Client: My target is a glutathione-specific gamma-glutamylcyclotransferase from Rhodospirillales. The site mixes greasy loop residues and exposed backbone with charged side chains. How does a nanobody cover the greasy parts without stranding a charge?

Target: MSTGAENANASITGELIWPDEGGVAWVFGYGSLMWEPGFPYLERRRALLIGYHRSLCILSIRNRGTVERPGLALGLDRGGACRGFAFRIHPDDVEAARVYLWEREMSHGVYVPKSLPVRFPDATRTRALVFVARLGHPQYVRDDEHERAAELVAQGVGICGTALDYLRNVVGHLDEFGIADCPLHRVLIRAEAIAVRNRGDTA

Starting nanobody: QVQLQESGGGLVEAGGSLRLSCLGSGLISDLVQVGWFRQAPGKEREFVASILWKLGYTNYADSVKGRFTISRDNAKNTVYLQMSSLKPEDTAVYYCAGIDPDGNEVWGQGTQVTVSS

Predicted starting complex, target first:
């Protein structure tokens, strides 16, 4: 048994107490985790997170933008609610999933792990691991103007491609899942229009 | 590497005004975004205001919108936070921070603002 590795893993989690109340671990996904969780799971359920909403609240300066021409990426910003998925993880897989998720979500310091209640469609609840935007991080931006968000999305180009393609992919997956997100759709429509105008093609 | 230093904090009566300054030791325009954050005792650090340096877009927390104004002065290599209509709830250490071209966080040491009733 790698007891030392488990102690190091607990240090990696920053004293977050996870697992859930029932002895089974849940992870909540609102973005790419919904279609690419990257860990084995026993079930995926629709879930509602109260108190945070899906938002383009992270300034992208590497993957989908640069320092000179930043883009945007998703985060969970305080307020409202968020429809997404909760993933139940077998107890034997929890340690590996924790290591994987921390590496995936914590490498740039823009998110904070939390244990938060989520509600299922049958009104039952559980606590899930959720990565929310670090509101005290200098890459945090409050997304309160769709035009500004659209301009950043339209301009951002980084090592993973354009912020516009990123948002297209996000909206496409949300539509596939039947998850309505009217603000993101409005930003996408506007960003598409801005991108056409910026190319100088007026035909 | 840019280093940031805040100044302008102090004790002020409720309803009063203060202006905080954030001076860079290197070109502050090399940062992608400069923001003001605050931390009250026993609370987590929270966003107050930011300015996206190259584009000039400003952003504000709801709790300060309409009372605080972030601005920049390129000639002085400085970002300002003009605070007006101050409330006891605004009492905190205020930090200036940004992100450098390598993606590293740059933080000042903080300046105390105390609003008495």
């Amino acid at each position: 048994m790698s007891t030392g590795a488990e102690n190091a893993n607990a240090s990696i989690t920053g004293e977050l107490i996870w697992p859930d109340e029932g002895g089974v671990a849940w992870v909540f996904g609102y973005g790419s985790l919904m279609w690419e969780p990257g860990f084995p799971y026993l079930e995926r359920r629709r879930a509602l997170l109260i108190g945070y909403h899906r938002s383009l609240c992270i300034l992208s300066i590497r993957n989908r933008g640069t320092v000179e021409r930043p883009g945007l990426a998703l985060g969970l910003d305080r307020g409202g609610a968020c429809r997404g998925f909760a993933f139940r993880i077998h107890p034997d897989d929890v340690e590996a999933a924790r290591v994987y998720l921390w590496e995936r979500e914590m490498s740039h310091g823009v998110y904070v792990p939390k244990s938060l209640p989520v509600r299922f469609p049958d009104a039952t609840r559980t606590r899930a691991l959720v990565f929310v935007a670090r509101l005290g991080h200098p890459q945090y931006v409050r997304d309160d103007e769709h035009e500004r968000a659209a301009e950043l999305v339209a301009q951002g180009v980084g090592i993973c491609g354009t912020a516009l393609d990123y948002l297209r992919n996000v909206v496409g997956h949300l539509d596939e899942f039947g998850i309505a997100d009217c603000p993101l759709h409005r930003v996408l429509i506007r960003a598409e229009a801005i991108a056409v105008r910026n190319r100088g093609d007026t035909a | 590497q840019v280093q940031l230093q805040e100044s302008g904090g102090g004790l002020v009566e409720a309803g009063g005004s203060l202006r905080l300054s954030c001076l860079g030791s290197g070109l502050i325009s090399d940062l992608v975004q400069v923001g003001w954050f605050r931390q009250a005792p026993g609370k987590e650090r929270e966003f107050v205001a930011s300015i996206l340096w190259k584009l000039g877009y400003t952003n504000y927390a709801d709790s300060v919108k309409g009372r605080f104004t972030i601005s920049r002065d390129n000639a002085k290599n400085t970002v300002y936070l003009q605070m007006s209509s101050l409330k006891p709830e605004d009492t905190a250490v205020y930090y200036c921070a940004g992100i450098d071209p390598d993606g590293n966080e740059v933080w000042g040491q903080g300046t105390q603002v105390t609003v008495s009733s």

Consultant: We can take it edit by edit. All structures and outcomes here are computed, not measured. Numbering runs sequentially along each chain, without an antibody scheme. Edited residues are always the binder's, and the partners they touch are the target's.

Client: The opening round has Tyr57 to Asp, Asp100 to Leu and Glu105 to Gln. Tyr57 meets Arg148 and hydrogen-bonds to Glu151, Asp100 grazes Val67, and Glu105 pairs with Arg134 and contacts His137 and Pro138. What would you anticipate for binding?

Consultant: A large predicted decline, with no reliable placement on the target. Losing a ring and a salt bridge may both matter.

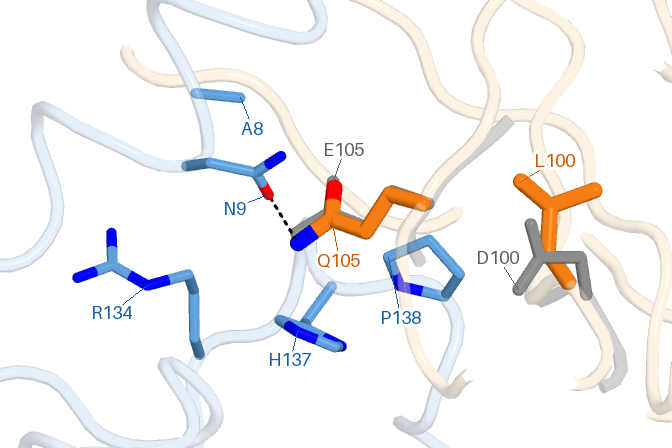
Glu105 to Gln and Asp100 to Leu with target Arg134, His137 and Pro138; old side chains are gray, new ones orange and target residues blue. Here and below, any dashes link polar atoms that lie close in one sampled model; the text goes by what most predictions agree on, which may be fewer bonds.

Client: Asp30 to Tyr, Val32 to Ile and Leu55 to Ile: stronger or weaker? Asp30 brushes Val67, Val32 sits against Ile61, Val67 and Pro70, and Leu55 skims Leu152 and Gln155.

Consultant: Much weaker, as predicted, with no dependable pose. Val32's greasy niche may be tight, but that edit isn't isolated.

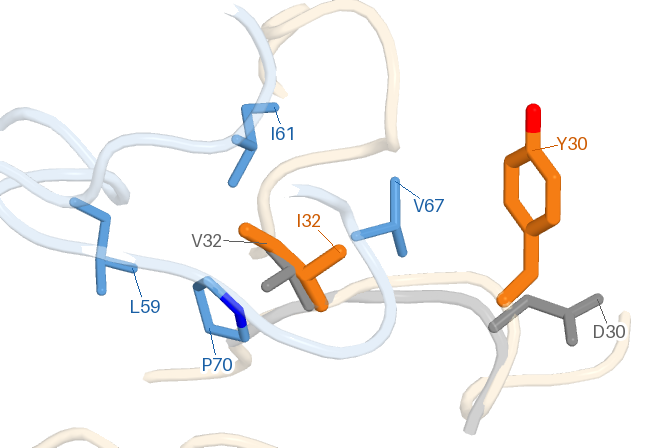
Val32 to Ile and Asp30 to Tyr with target Ile61, Val67 and Pro70.

Client: Good or bad for binding: Leu52 to Trp? This CDR2 leucine rests on Leu59 and Pro70.

Consultant: Very bad in the prediction, which finds no convincing complex. The indole is probably too bulky for this hydrophobic spot.

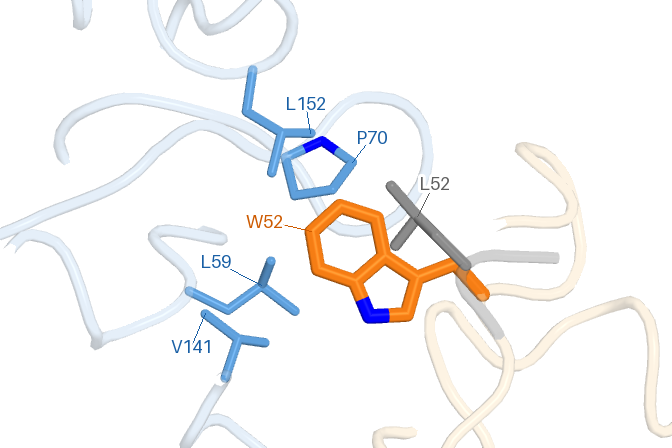
Leu52 to Trp with target Leu59, Pro70, Val141 and Leu152.

Client: What would you expect from Asp30 to Tyr, Tyr57 to Ser and Gly103 to Tyr? Asp30 grazes Val67, Tyr57 engages Arg148 and Glu151, and Gly103 just reaches Ile61.

Consultant: A steep computed decline, without a trustworthy pose. Serine probably cannot match Tyr57's reach, though either new ring could also interfere.

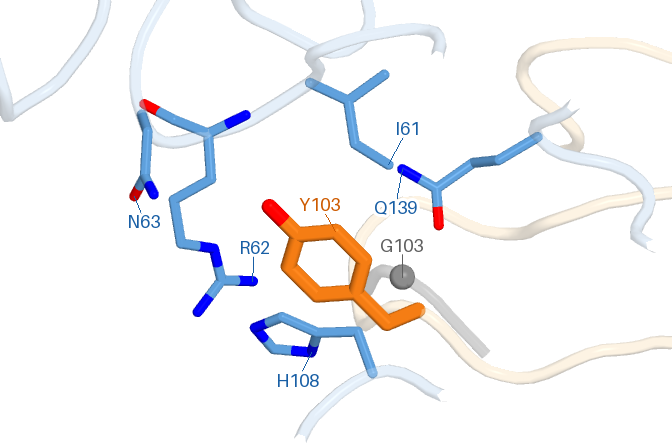
Gly103 to Tyr with target Ile61, Arg62 and Gln139.

Client: Now Gln33 to Asn, Tyr57 to Lys and Ile99 to Leu. Gln33 touches Leu59 and hydrogen-bonds to the backbone of Pro138 and Tyr140, Tyr57 holds Arg148 and Glu151, and Ile99 covers Ile61, Pro138 and Gln139. Stronger or weaker?

Consultant: Stronger, by prediction, so this becomes the working design. Asn33 keeps Leu59 and the Pro138 bond, Lys57 lies along Arg148, and Leu99 keeps Pro138 and Gln139. The other contacts you list go, as does binder Val32's with target Ile61. However, binder Arg45 now bonds to target Gly136's backbone, and binder Leu55 settles against target Leu152. The whole interface may seat better; no edit earns individual credit.

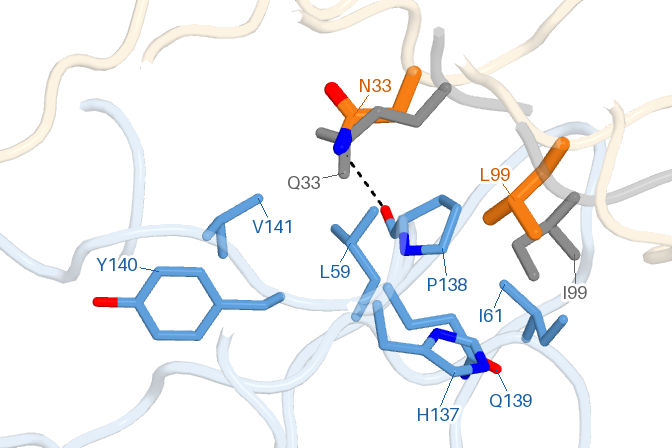
Gln33 to Asn and Ile99 to Leu with target Leu59, Ile61, Pro138, Gln139 and Tyr140.

Client: Good or bad: Asn33 to Leu, Asp102 to Glu and Glu105 to Asp? Asn33 bonds to Pro138's backbone, Asp102 skims Val67, and Glu105 bonds to His137.

Consultant: Predicted to be very bad, with no credible docking. Leucine cannot make Asn33's side-chain hydrogen bond, and aspartate may fall short of His137.

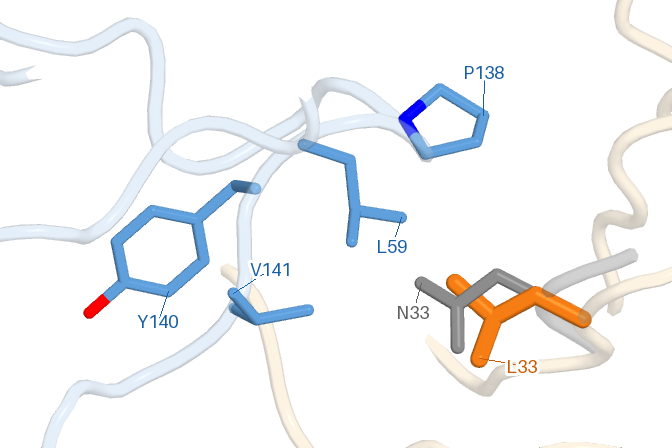
Asn33 to Leu, laid onto the earlier pose, with target Leu59, Pro138 and Tyr140.

Client: What do you anticipate for Lys54 to Asn, Asn59 to Tyr, Gly98 to Met and Asp102 to Ile? Asn59 hydrogen-bonds to Asp144 and Arg142's backbone. The others lightly touch Glu68, Pro138 and Val67, respectively.

Consultant: A large modelled decline, and the placement is uncertain. Tyrosine may disrupt Asn59's polar network, but the edits can't be separated.

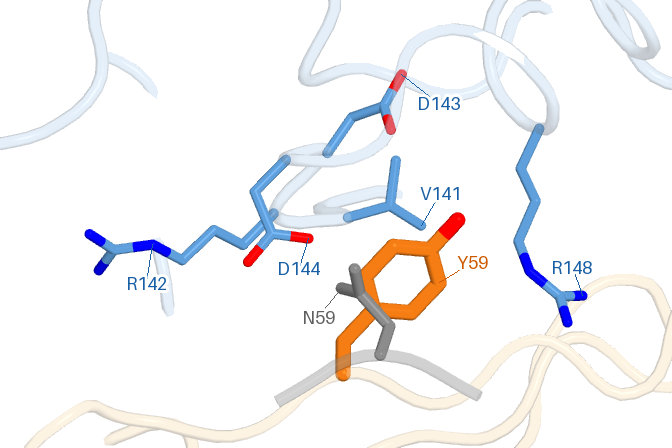
Asn59 to Tyr with target Arg142, Asp144 and Arg148.

Client: Leu99 to Arg alone, where CDR3 presses against Pro138 and Gln139: stronger or weaker?

Consultant: Far weaker in the model, with no reliable pose. Isoleucine and leucine both fit here, so burying a long, charged side chain is the likely problem.

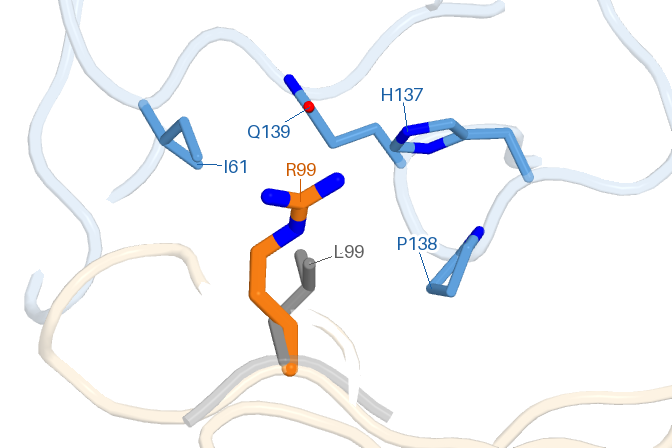
Leu99 to Arg, laid onto the earlier pose, with target Ile61, Pro138 and Gln139.

Client: Good or bad: Leu52 to Ser? The leucine now nestles against Leu59 and Leu152.

Consultant: Very bad, as computed; no convincing complex forms. Serine presumably leaves those leucines uncovered. Together with tryptophan, it suggests this position needs a medium-sized hydrophobe.

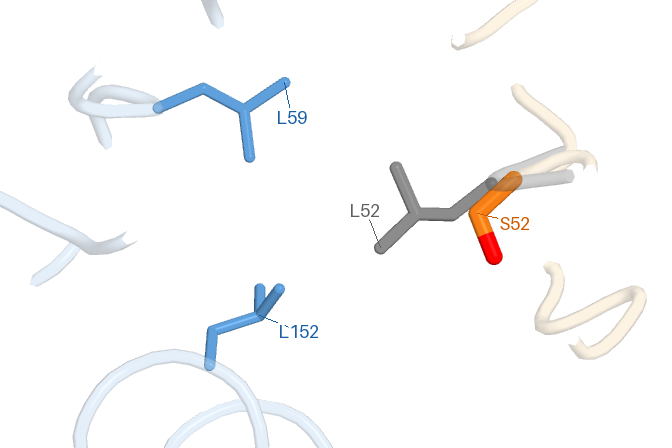
Leu52 to Ser, laid onto the earlier pose, with target Leu59 and Leu152.

Client: What about Leu52 to Tyr, Ala97 to Tyr, Pro101 to Phe and Glu105 to His? Leu52 meets those same leucines, Ala97 brushes Pro138, Pro101 brushes Val67, and Glu105 bonds to His137.

Consultant: A sharp predicted decline, with no dependable placement. So many aromatic rings may crowd the interface, with Tyr52 echoing the tryptophan result.

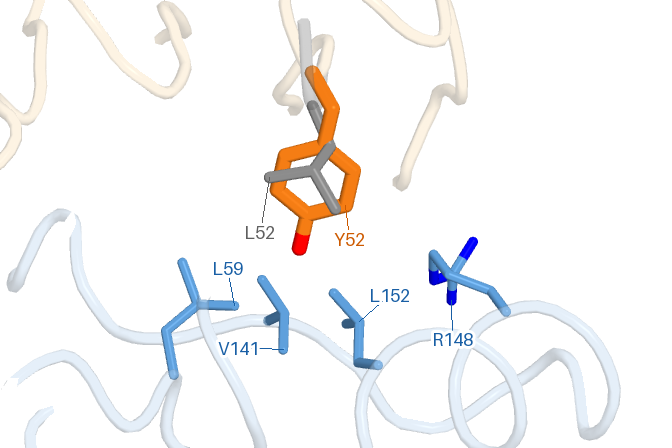
Leu52 to Tyr, laid onto the earlier pose, with target Leu59, Val141 and Leu152.

Client: Val32 to Met, Ala97 to Glu and Pro101 to Phe: stronger or weaker? Val32 leans on Val67, while Ala97 and Pro101 graze Pro138 and Val67.

Consultant: Expected to be much weaker, without a credible pose. Crowding around target Val67 or a charge beside target Pro138 could explain it.

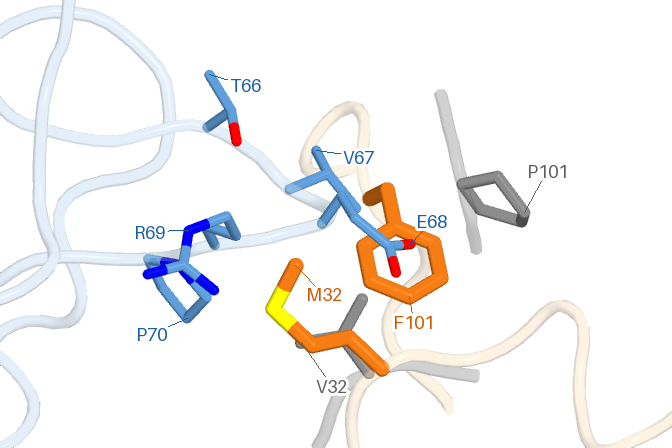
Val32 to Met and Pro101 to Phe, laid onto the earlier pose, with target Val67, Glu68 and Pro70.

Client: Good or bad: Asn33 to Ser, Leu52 to Ile, Leu55 to Ile and Asn59 to Asp? Asn33 bonds to Pro138, both leucines touch Leu152, and Asn59 bonds to Arg142 and Asp144.

Consultant: Very bad by prediction, with the pose unresolved. Serine may be too short for its backbone partner, and Asp59 might repel target Asp144.

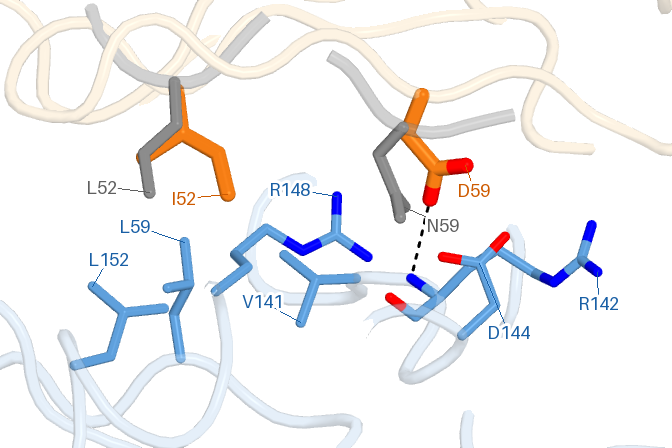
Asn59 to Asp and Leu52 to Ile with target Leu59, Arg142, Asp144 and Leu152.

Client: What would you anticipate from Asn33 to Met, Lys54 to Leu, Lys57 to Arg and Glu105 to Ala? Asn33 and Glu105 bond to Pro138 and His137, Lys54 skims Glu68, and Lys57 flanks Arg148.

Consultant: A large computed decline, with no trustworthy arrangement. Removing those hydrogen-bonding groups is one plausible cause.

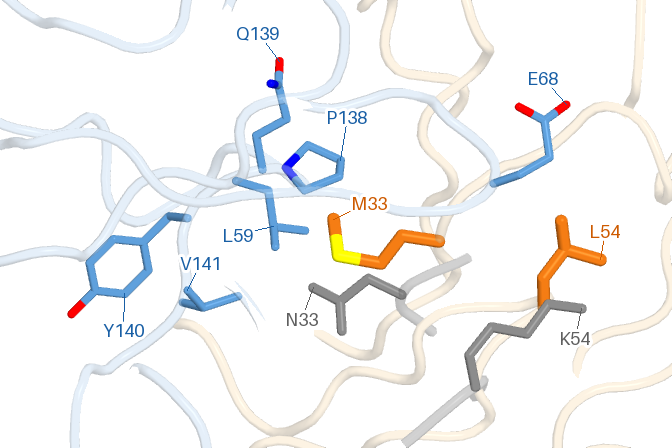
Asn33 to Met and Lys54 to Leu with target Leu59, Glu68 and Pro138.

Client: Gly56 to Asp, at a CDR2 position with no lasting target contact: stronger or weaker?

Consultant: Predicted stronger, and it joins the working design. Asp56 has no lasting contact either, so contacts don't explain the gain. It might steady the loop.

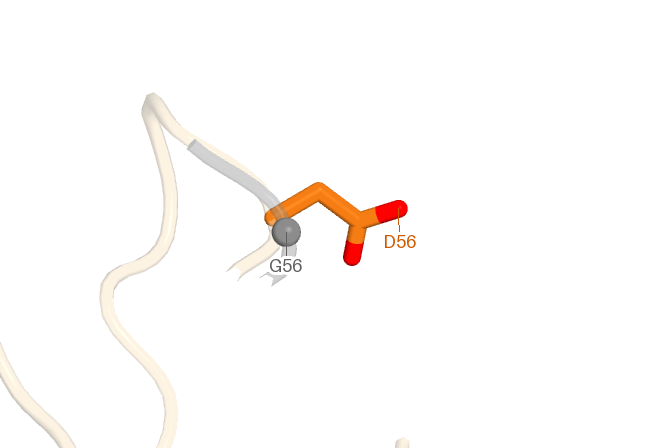
Gly56 to Asp, with no target residue near enough to draw.

Client: Good or bad: Leu52 to Ile, Lys57 to Tyr, Asp100 to Thr and Gly103 to Glu? Leu52 touches Leu59 and Leu152, Lys57 now forms a salt bridge with Glu151, Asp100 grazes Val67, and Gly103 grazes Ile61 and Val67.

Consultant: Good, as modelled, and all are carried forward. The restored Tyr57 lies against Arg148 and Leu152 and hydrogen-bonds to Glu151. Glu103 rests on Ile61 and bonds to Gln139, while Ile52 and Thr100 touch only lightly. Binder Val32 regains target Ile61, binder Pro101 meets target Val67, and binder Asn59 trades its bonds to target Arg142 and Asp144 for one to Arg148. Tyr57 and Glu103 each combine nonpolar contact with a hydrogen bond, which may explain the gain, though neither is isolated.

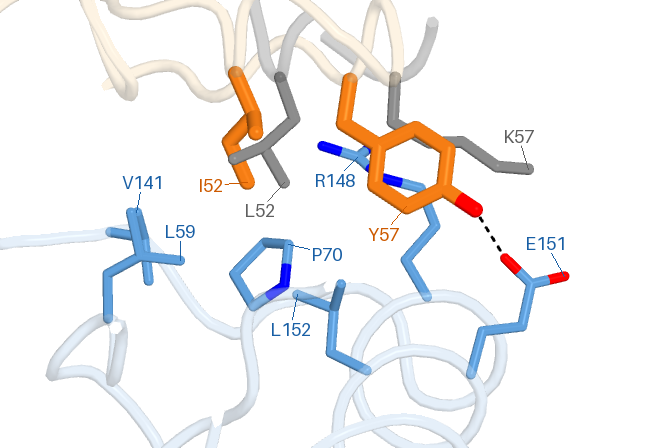
Leu52 to Ile and Lys57 to Tyr with target Leu59, Arg148, Glu151 and Leu152.

Client: What do you expect from Thr58 to Trp, Asn59 to Gly, Gly98 to Ile and Pro101 to Ser? Thr58's backbone and Asn59 bond to Arg148, Gly98 brushes Pro138, and Pro101 rests on Val67.

Consultant: Essentially no predicted change, so the working design stays. The pose shifts, and the new residues touch lightly at most. Binder Tyr57 and Lys54 lose their bonds to target Glu151 and Glu68. In apparent compensation, binder Asp56 forms a salt bridge with target Arg148, and binder Phe47 meets target Arg142.

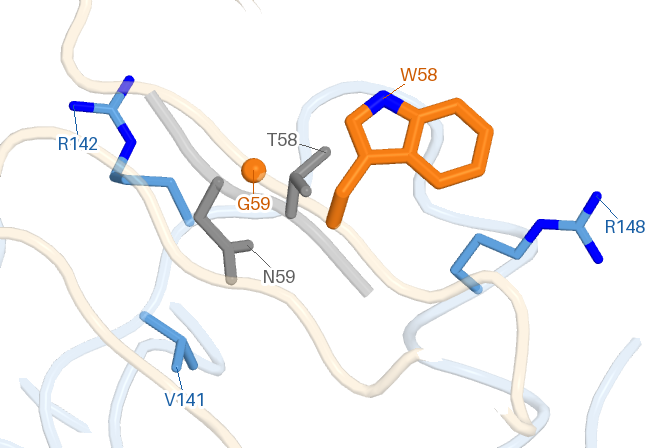
Thr58 to Trp and Asn59 to Gly with target Val141, Arg142 and Arg148.

Client: Gly98 to Trp alone, just within reach of Pro138: stronger or weaker?

Consultant: Much weaker, the prediction says. Trp98 still only brushes Pro138. Binder Ala97 moves against that proline, but binder Glu105 loses its hold on target His137. Since isoleucine was tolerated in the previous round's combination, the larger indole may be distorting CDR3.

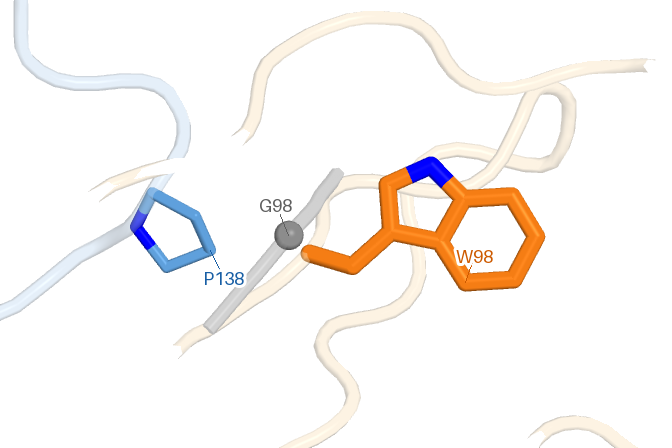
Gly98 to Trp with target Pro138.

Client: Good or bad: Ile52 to Met, Tyr57 to Asp, Glu103 to Gln and Glu105 to Thr? Ile52 skims Leu59, Pro70, Val141 and Leu152; Tyr57 spans Arg148, Glu151 and Leu152; Glu103 bonds to Gln139; and Glu105 bonds to His137.

Consultant: Bad, a plain predicted loss. Met52 meets Arg148, Asp57 forms a salt bridge with it, and Gln103 keeps glutamate's contacts. But Asp57 gives up Glu151 and Leu152, Thr105 loses the His137 bond, and binder Asn59 switches from target Arg148 to Arg142's backbone. The new salt bridge apparently cannot offset those losses.

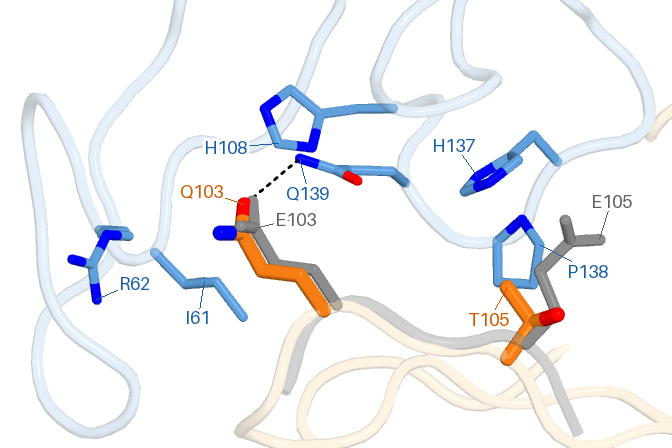
Glu103 to Gln and Glu105 to Thr with target Ile61, His137, Pro138 and Gln139.

Client: Which design is best overall?

Consultant: The working design, predicted to bind far better than the start, with a confidently modelled interface. It carries Gln33 to Asn, Leu52 to Ile, Gly56 to Asp, Ile99 to Leu, Asp100 to Thr and Gly103 to Glu, with tyrosine back at 57.

Final nanobody: QVQLQESGGGLVEAGGSLRLSCLGSGLISDLVNVGWFRQAPGKEREFVASIIWKLDYTNYADSVKGRFTISRDNAKNTVYLQMSSLKPEDTAVYYCAGLTPDENEVWGQGTQVTVSS

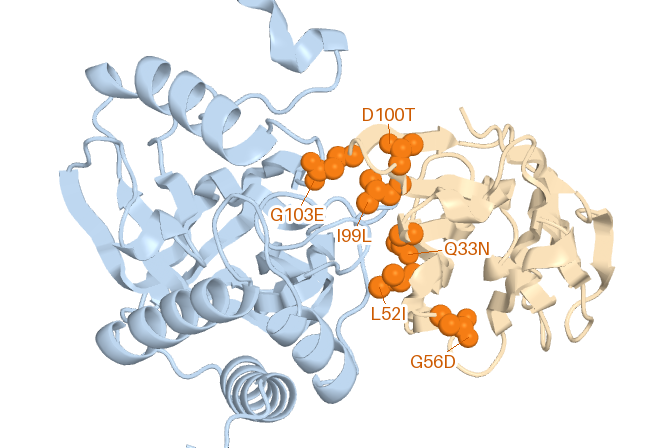
The final complex, with target pale blue, binder pale orange and side chains differing from the start as orange spheres.

Client: So what does this target want?

Consultant: The predictions favor modest hydrophobes against its greasy patches: binder Val32 and Leu99 at target Ile61, Val67 and Pro138, and leucine or isoleucine at binder 52. Binder Phe37, Phe47 and Trp107, never varied, cover the target loop from Gly136 to Tyr140.

They also favor polar groups with the right reach: binder Asn33 to target Pro138's backbone, Glu103 to Gln139, Glu105 to His137, and Tyr57 to Glu151. Those preferences rest on combined edits, and lysine also serves at 57. Binder Asp56 helps without a clear contact.

The clearest things to avoid, from single edits, are tryptophan or serine at binder 52, tryptophan at 98 and arginine at 99.